# Side-chain preferences of a minibinder against a DUF3224 protein

The target was a DUF3224 domain-containing protein from Gammaproteobacteria.

Target sequence: MTLHISGIFQITSWDETTDIQHPDGAKQTSASITQMYSGDLEGVSQPKYIMCYTTDAQAVFCGYENVEVTINGKSGSFVLQHNGKFKQGVAISSFIIVPNSGQGELANIDGKGSFTSGEKGQANYQMEITSL

The site lay along one of its β-strands and extended to a nearby loop. Variants of a 64-residue minibinder were compared there.

Starting binder sequence: NNNYRIRRVRVSIPESALDELMAMLSTATIVRIKFRIEGDRAYITVEIPELYVERVREFARRLN

A model of the two together, with the target as the first chain:
């Protein structure tokens, strides 16, 4: 049984540290972020990303996001594993639910998804939930 | 007086101005940037070389 869900998240805080800086502007950073989910997911999350900036406007990133939400009347948490890119003001990510990371009423959650962001810290997400 | 010494600066600006601030700082060596969004304002702490400190403060003053 597959459930398709979608919605929006909004970044609410950002804390980014430069770990390595090169003279040409390339850098590596790490970030702790908080987000508010709405739509089919309702709740909050805390991604932790590492970023590799190759130019001022382009980067790749990866990391884990702890998600604390209600979905279909069930409340709990799970972890997303992200792989993403940032280019020309747009971030995109493909992610999976880390197997066995579910807690609470979401203990059996499994699935995958993506997000696409725009300006001002807002993004559209979609997910394919294969177990709930 | 060391223009390369890292200083911590705190400012608040309209959230809509955040992109412009980041563009102004694009040539700065930012050690750390934090922001928190409340309503339509961003509250920002940035750690940057001393030579950029007044530039950041002046940007914020012009928006208040």
């Amino acid at each position: 049984m597959t459930l398709h869900i979608s919605g929006i998240f909004q970044i609410t805080s950002w804390d980014e540290t430069t770990d390595i800086q090169h003279p040409d502007g390339a850098k590596q950073t790490s970030a702790s972020i908080t987000q508010m989910y709405s739509g089919d997911l309702e709740g909050v999350s805390q991604p932790k990303y590492i970023m590799c900036y190759t130019t001022d406007a382009q980067a790749v990133f990866c990391g884990y996001e702890n998600v604390e939400v209600t979905i279909n009347g069930k409340s709990g948490s799970f972890v997303l594993q992200h792989n993403g890119k940032f280019k020309q003001g747009v971030a995109i990510s493909s992610f999976i639910i880390v197997p066995n990371s579910g807690q609470g009423e979401l203990a059996n959650i499994d699935g995958k998804g993506s997000f696409t962001s725009g300006e001002k810290g807002q993004a559209n997400y979609q997910m394919e939930i294969t177990s709930l | 007086n060391n223009n390369y010494r890292i200083r911590r600066v705190r400012v608040s600006i309209p959230e809509s101005a955040l992109d412009e601030l980041m563009a102004m700082l694009s040539t700065a060596t930012i050690v750390r940037i934090k922001f928190r969004i409340e309503g339509d304002r961003a509250y920002i702490t940035v750690e940057i070389p001393e030579l950029y400190v007044e530039r950041v403060r002046e940007f914020a003053r012009r928006l208040n």

In the starting model, the binder's second strand paired with the target strand, with backbone hydrogen bonds joining binder V31, I33, F35 and I37 to target T18, E16, W14 and T12, respectively. Binder R32 formed a salt bridge with target D15, and binder loops reached target Q21 and K120.

All structures and binding effects described here were computed, and none was measured. Each step applied one or more edits to the running best, the highest-ranked binder up to that point.

## The paired strand and its surroundings

Step 1 made I30Q in the loop before the binder's second strand, where isoleucine had a backbone hydrogen bond with target T18. Scoring against the target placed the variant far below the running best in predicted binding, and it was dropped. The binder could no longer be positioned reliably, so no new contacts could be assigned. Since glutamine offers the same backbone groups, the loop may have depended on a branched, hydrophobic side chain for its shape.

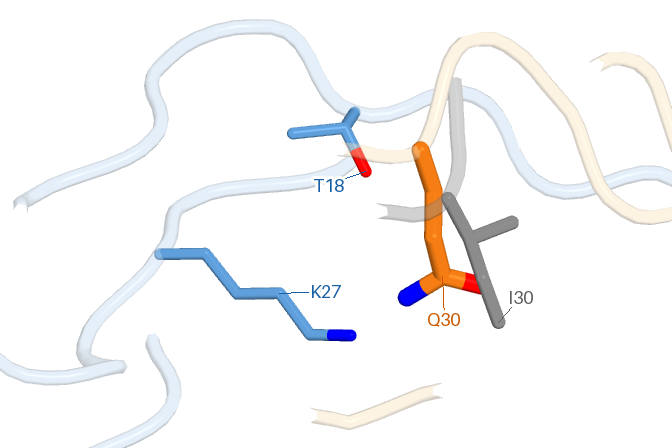
I30Q is shown near target T18 and K27, with the old side chain gray, the new one orange and target residues blue. The close-ups each come from a single predicted structure, whose polar contacts are dashed; the text follows the consensus of the predictions, so the two can differ.

Step 2 applied R32K to the arginine that paired with target D15. Carrying this edit, the binder was predicted to attach less firmly, and arginine stayed. Lysine preserved the salt bridge and added a hydrogen bond to target T17, so the contacts alone did not explain the loss. Arginine's broad guanidinium group may engage the carboxylate better than an amine does.

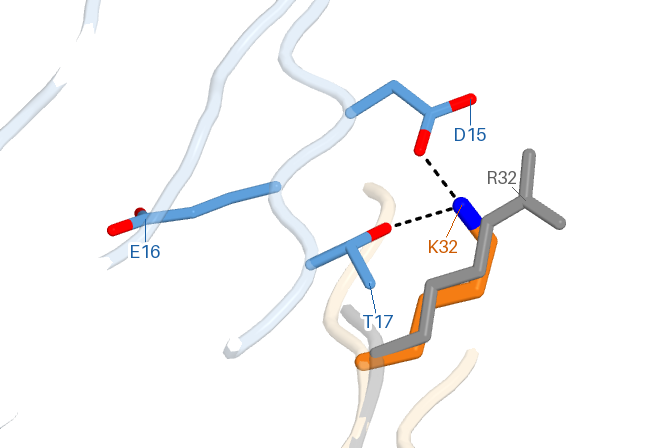
R32K is shown with target D15, E16 and T17.

Step 3 introduced D19E in the binder's first helix, where aspartate had no lasting contact with the target. In comparison to the running best, the variant showed essentially no change in computed affinity and was not kept. Glutamate found no stable partner either, which probably made its extra length immaterial.

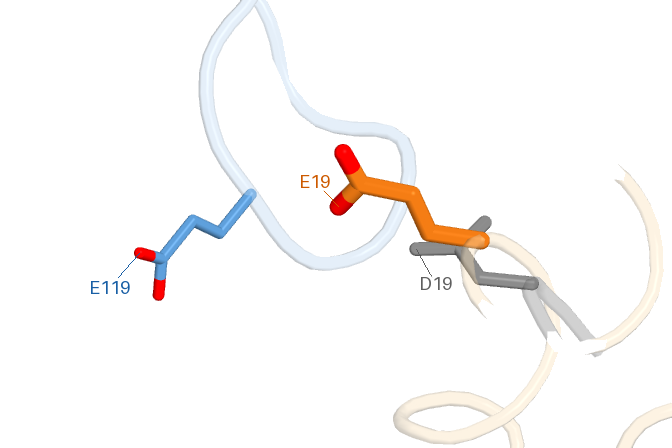
D19E is shown near target E119.

Step 4 combined T29L+I33K+I37M. The threonine had rested against target Q21, and the isoleucines had made backbone hydrogen bonds with target E16 and T12. Applied to the running best, the combination was predicted to disfavor binding strongly and was discarded. Those contacts all persisted, and binder K33 added packing and a salt bridge with target E16. The contacts thus gave no reason for the decline, and no single edit could be blamed.

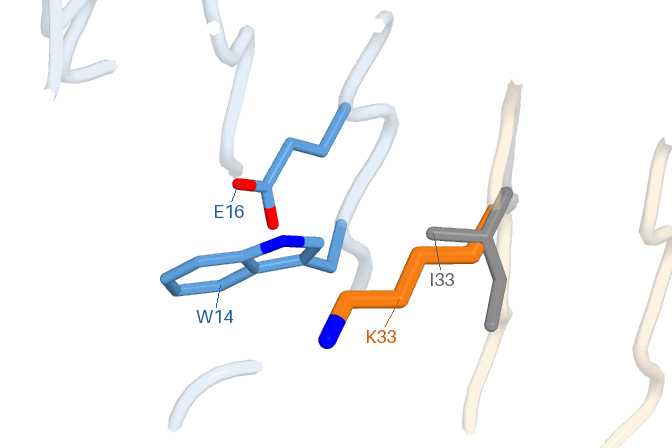
I33K is shown with target W14 and E16.

Step 5 made I30V+I33K+F35W. The original residues had backbone hydrogen bonds with target T18, E16 and W14, respectively, and the phenylalanine also lay against that tryptophan. The prediction placed this variant about level with the running best, which was retained. Binder V30 kept its bond, K33 touched target W14 and formed a salt bridge with target E16, and W35 spread over target I11, S13 and W14. Binder D19 also gained a hydrogen bond to the backbone of target K120. The edits may each have mattered little, or their effects may have cancelled.

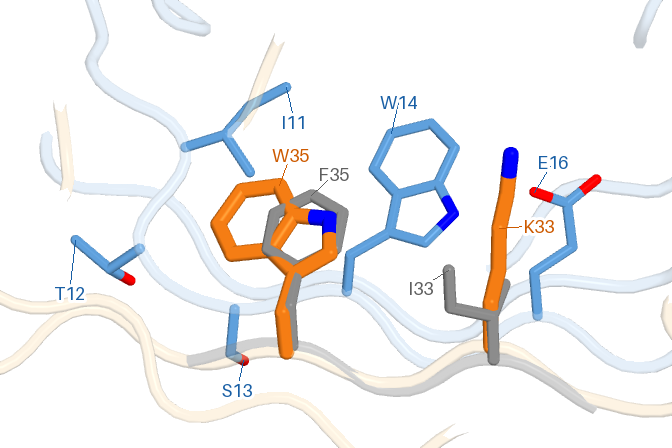
F35W and I33K are shown with target I11, T12, S13, W14 and E16.

Step 6 introduced R32A+F35Y+I37M, altering the residues that had paired with the charge of target D15, leaned on target W14 and bonded to the backbone of target T12. With these edits, the binder was expected to attach far less firmly, and they were rejected. No dependable arrangement of the complex emerged. Removal of the arginine was a plausible contributor, given step 2, although its effect was not isolated.

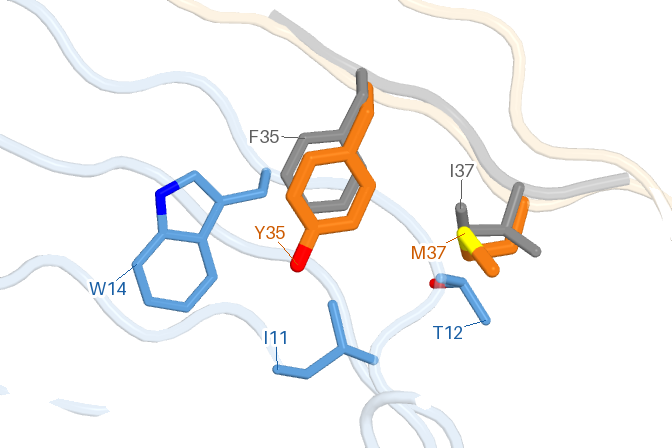
F35Y and I37M are shown with target I11, T12 and W14.

## The target's K120 loop and the surface around W14

Step 7 made E15L in a binder loop, where glutamate had lain against target K120. Relative to the running best, the binder showed a gain in predicted affinity, and it became the new running best. Leucine touched the same lysine. Although an acid might seem the natural partner, much of a lysine side chain is hydrocarbon, and leucine could probably cover that portion without the cost of stripping water from a charge.

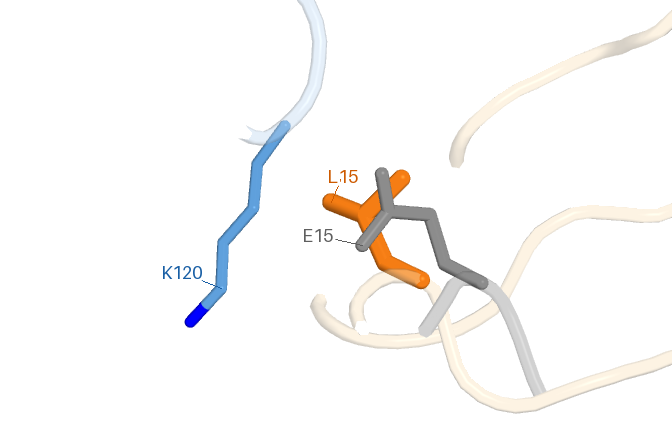
E15L is shown beside target K120.

Step 8 combined I30V+I33V+F35M at the positions bonded through the backbone to target T18, E16 and W14, the last of which also met the phenylalanine's side chain. Together the edits disfavored binding in the model and were not carried forward. The backbone bonds remained, methionine still touched target W14, and binder I37 gained contact with target I11. Smaller or more flexible side chains may have filled the interface less well, but their separate effects were unknown.

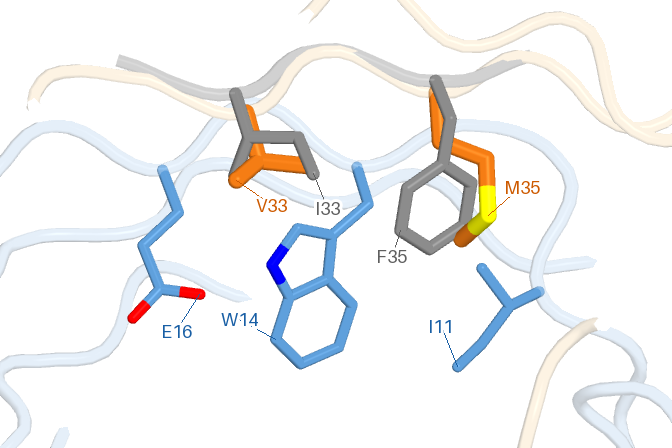
F35M and I33V are shown with target I11, W14 and E16.

Step 9 applied E50Q in the binder's second helix, where glutamate made no persistent contact with the target. Its predicted binding ranked about level with the running best, which stood. Glutamine was likewise away from the interface, suggesting that this charge mattered little.

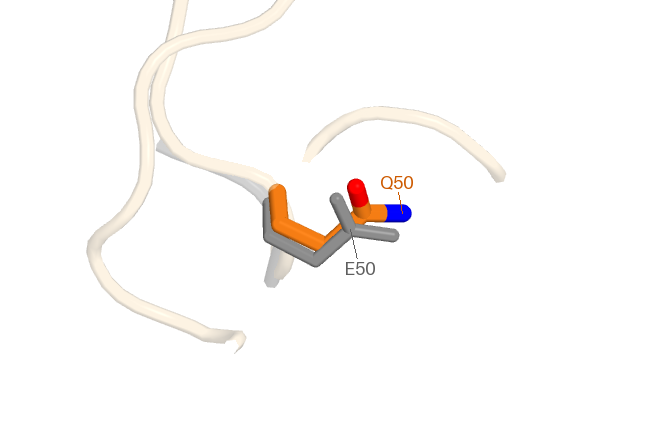
E50Q is shown, with no target residue close enough to be drawn.

Step 10 made I33R alone, at the residue whose backbone paired with target E16. The resulting binder was predicted to hold the target less firmly, so isoleucine remained. Arginine kept the pairing and added a salt bridge with target E16 and a hydrogen bond to target Y53. These polar contacts may not have repaid the loss of a hydrophobic, strand-favoring residue. That reading also fitted the lysine variants of steps 4 and 5, which formed the salt bridge without ranking higher.

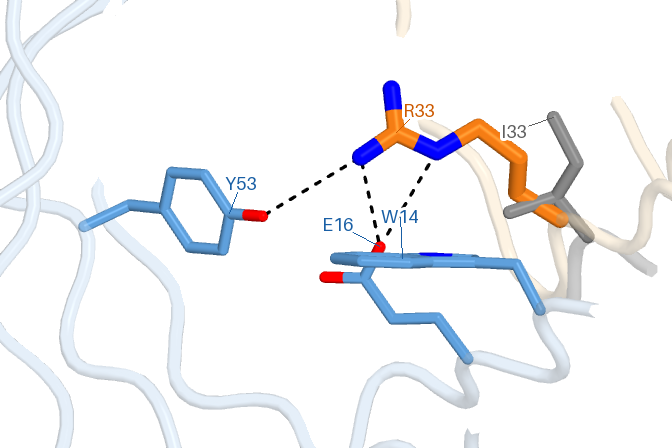
I33R is shown with target W14, E16 and Y53.

## The binder's helices and the flanks of the strand

Step 11 introduced L18Y in the first helix, where leucine had no regular contact with the target. Compared with the running best, the variant gained computed affinity and took its place. Tyrosine lay against target K120 and G121. Further along the helix, binder M22 met target W14, binder L25 made a backbone hydrogen bond with target K27, and binder S26 touched target Y53. The longer aromatic side chain appeared to reach the loop and help seat the whole helix.

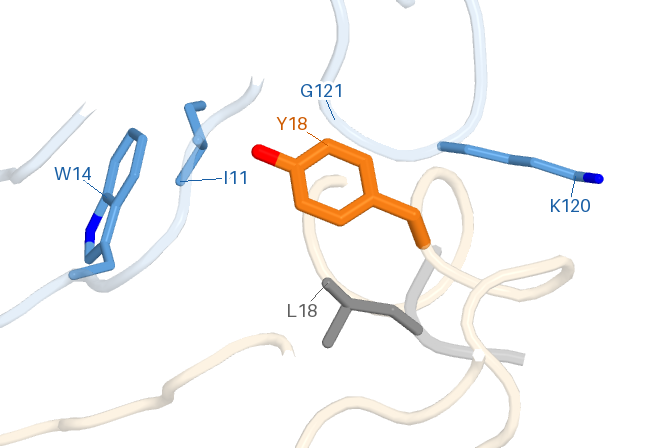
L18Y is shown with target I11, W14, K120 and G121.

Step 12 repeated E50Q on this new background, in which the glutamate still lacked a target partner. The edit was predicted to be roughly binding-neutral and was not adopted. Glutamine again made no stable contact, as its distance from the site would suggest.

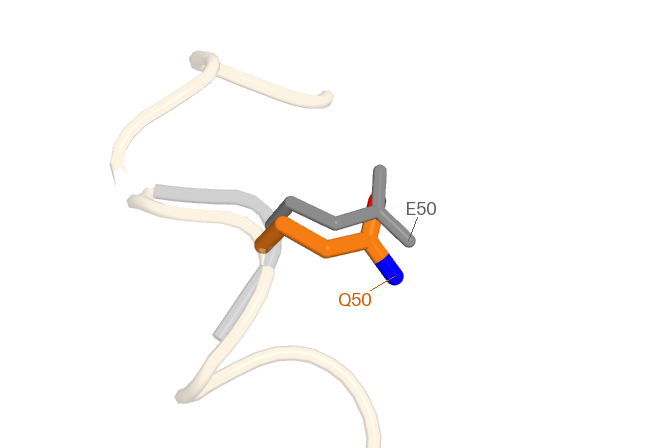
E50Q is shown without target residues, none being near enough to draw.

Step 13 made Y18H, replacing the ring that rested on target K120 and G121. Scoring put the variant's predicted binding below the running best, and tyrosine was kept. Histidine touched the same loop residues, while contact with target I11 passed from binder I37 to binder F35. Reaching the loop was apparently insufficient, and the smaller, more polar ring probably covered it less effectively.

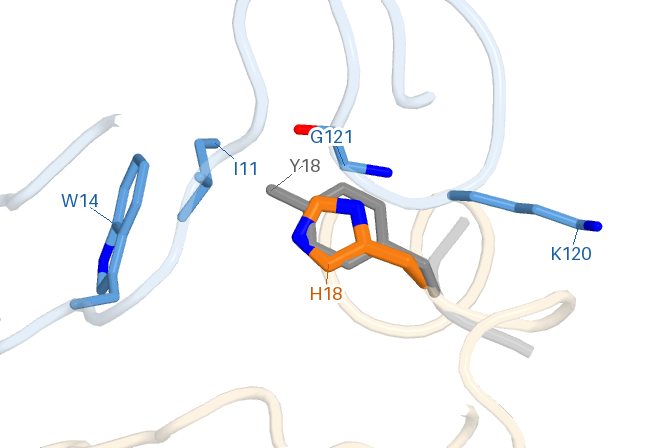
Y18H is shown with target I11, W14, K120 and G121.

Step 14 applied V31M where the binder's backbone paired with target T18. Carrying methionine, the binder was expected to attach with about equal firmness, and valine stayed. The pairing was unchanged, suggesting that this position contributed mainly through its backbone.

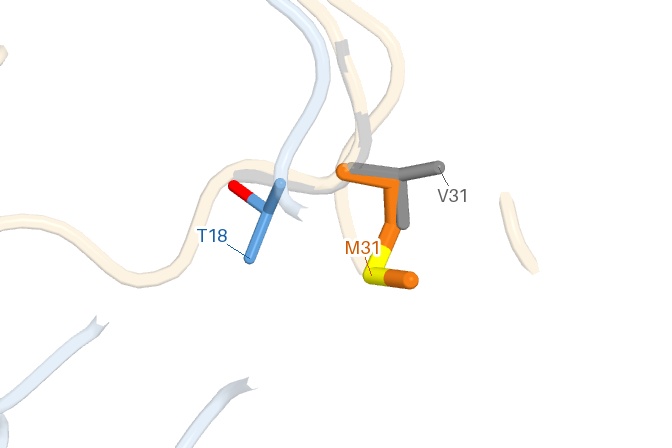
V31M is shown beside target T18.

Step 15 combined T29N+A42V+E50Q. The threonine had touched target Q21, whereas the alanine in the third strand and the glutamate had no sustained target contact. Against the running best, this binder showed higher predicted affinity, and all three edits were carried forward. Binder N29 made a backbone hydrogen bond with target Q21, while binder V42 and Q50 stayed off the interface. A backbone hydrogen bond with target K27 shifted from binder A28 to binder T27, and binder I37 lost contact with target I11. Because E50Q alone had been neutral, an adjusted loop from T29N or altered internal packing from A42V seemed likelier causes, but they could not be separated.

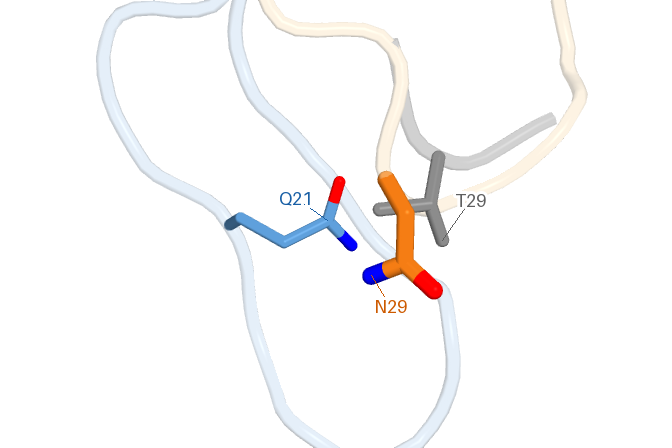
T29N is shown beside target Q21.

Step 16 made Y18L, returning leucine to the position where tyrosine met target K120 and G121. Applied to the running best, the reversal was computed to disfavor binding and was discarded. Leucine did not hold the loop, binder L25 lost its contacts with target W14 and K27, and binder S26 left target Y53. A new hydrogen bond from binder D19 to the backbone of target K120 did not make up the difference. This supported the inference that tyrosine positioned the helix.

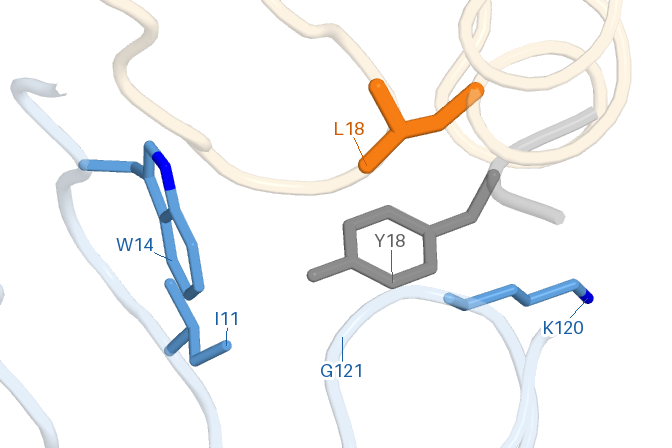
Y18L is shown with target I11, W14, K120 and G121.

Step 17 introduced L25S, where leucine had touched target W14 and made a backbone hydrogen bond with target K27. The calculation ranked it about level with the running best, which was unchanged. Serine kept the hydrogen bond but lost the tryptophan contact, implying that this particular packing contributed little.

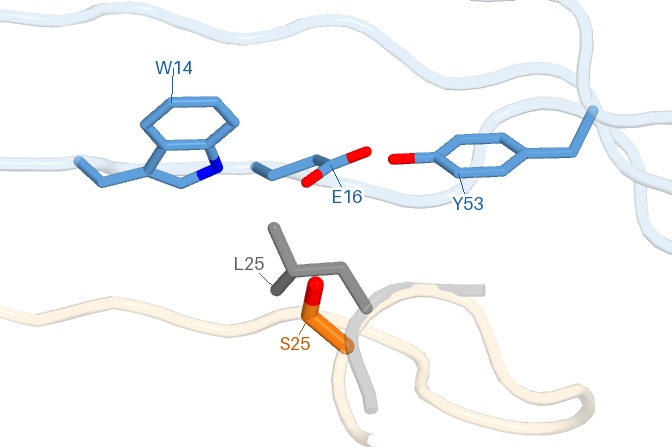
L25S is shown with target W14, E16 and Y53.

Step 18 combined L15D+S26W+K34F at residues that had lain against target K120, Y53 and D15, respectively. The binder was predicted to attach about as firmly as before, and the edits were not kept. Aspartate still touched target K120, and phenylalanine met target S13 and D15. Tryptophan covered target Y53, A57, Q58, A59 and F86 and hydrogen-bonded to the backbone of target Q58, while binder L25 also reached target Y53. In light of step 7, an acid at binder position 15 may have offset a benefit from the larger rings, although no variant tested this.

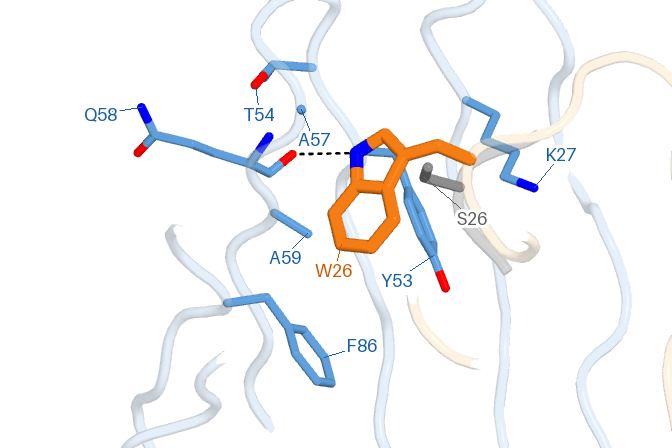
S26W is shown with target K27, Y53, T54, A57, Q58, A59 and F86.

Step 19 applied R36E in the second strand, where arginine only grazed target T12 and S13. In comparison to the running best, modelled affinity was essentially unchanged, and arginine remained. Glutamate made equally marginal contact, which probably explained why reversing the charge was tolerated.

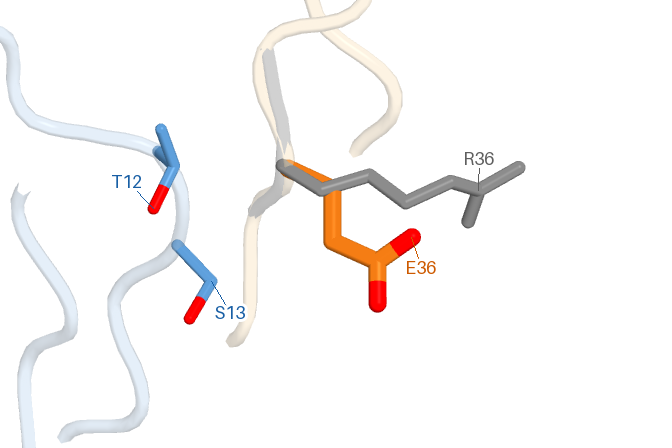
R36E is shown with target T12 and S13.

## The interface as a whole

The overall best was the binder from step 15, carrying E15L+L18Y+T29N+A42V+E50Q. It ranked far above the start in predicted binding, and its interface was modelled with confidence.

Final binder sequence: NNNYRIRRVRVSIPLSAYDELMAMLSTANIVRIKFRIEGDRVYITVEIPQLYVERVREFARRLN

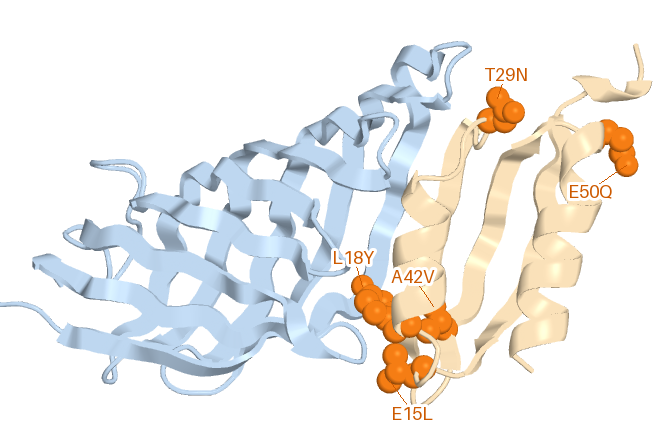
The final complex is shown with the target pale blue, the binder pale orange and the side chains that differ from the start as orange spheres.

The predictions favored a binder that paired its backbone with target T12, W14, E16 and T18 and laid a helix alongside. At the target's K120 loop, they preferred nonpolar leucine to glutamate at binder position 15, and the large ring of tyrosine to leucine or histidine at position 18. In and beside the binder's strand, they favored branched, hydrophobic isoleucine at positions 30 and 33, and arginine at 32 opposite target D15. The best design also retained binder F35 against target W14, together with I37, although these were varied only in combinations. Binder N29 and V42 were likewise supported only as part of a group.

The predictions argued against glutamine at binder position 30, lysine at 32 and arginine at 33, and both combinations containing I37M fared very poorly. Binder positions 19, 25, 31, 36 and 50 tolerated the replacements tried. Added salt bridges or broader contact did not reliably improve predicted binding, and the gains traceable to single edits came from nonpolar or aromatic side chains placed against the target's K120 loop.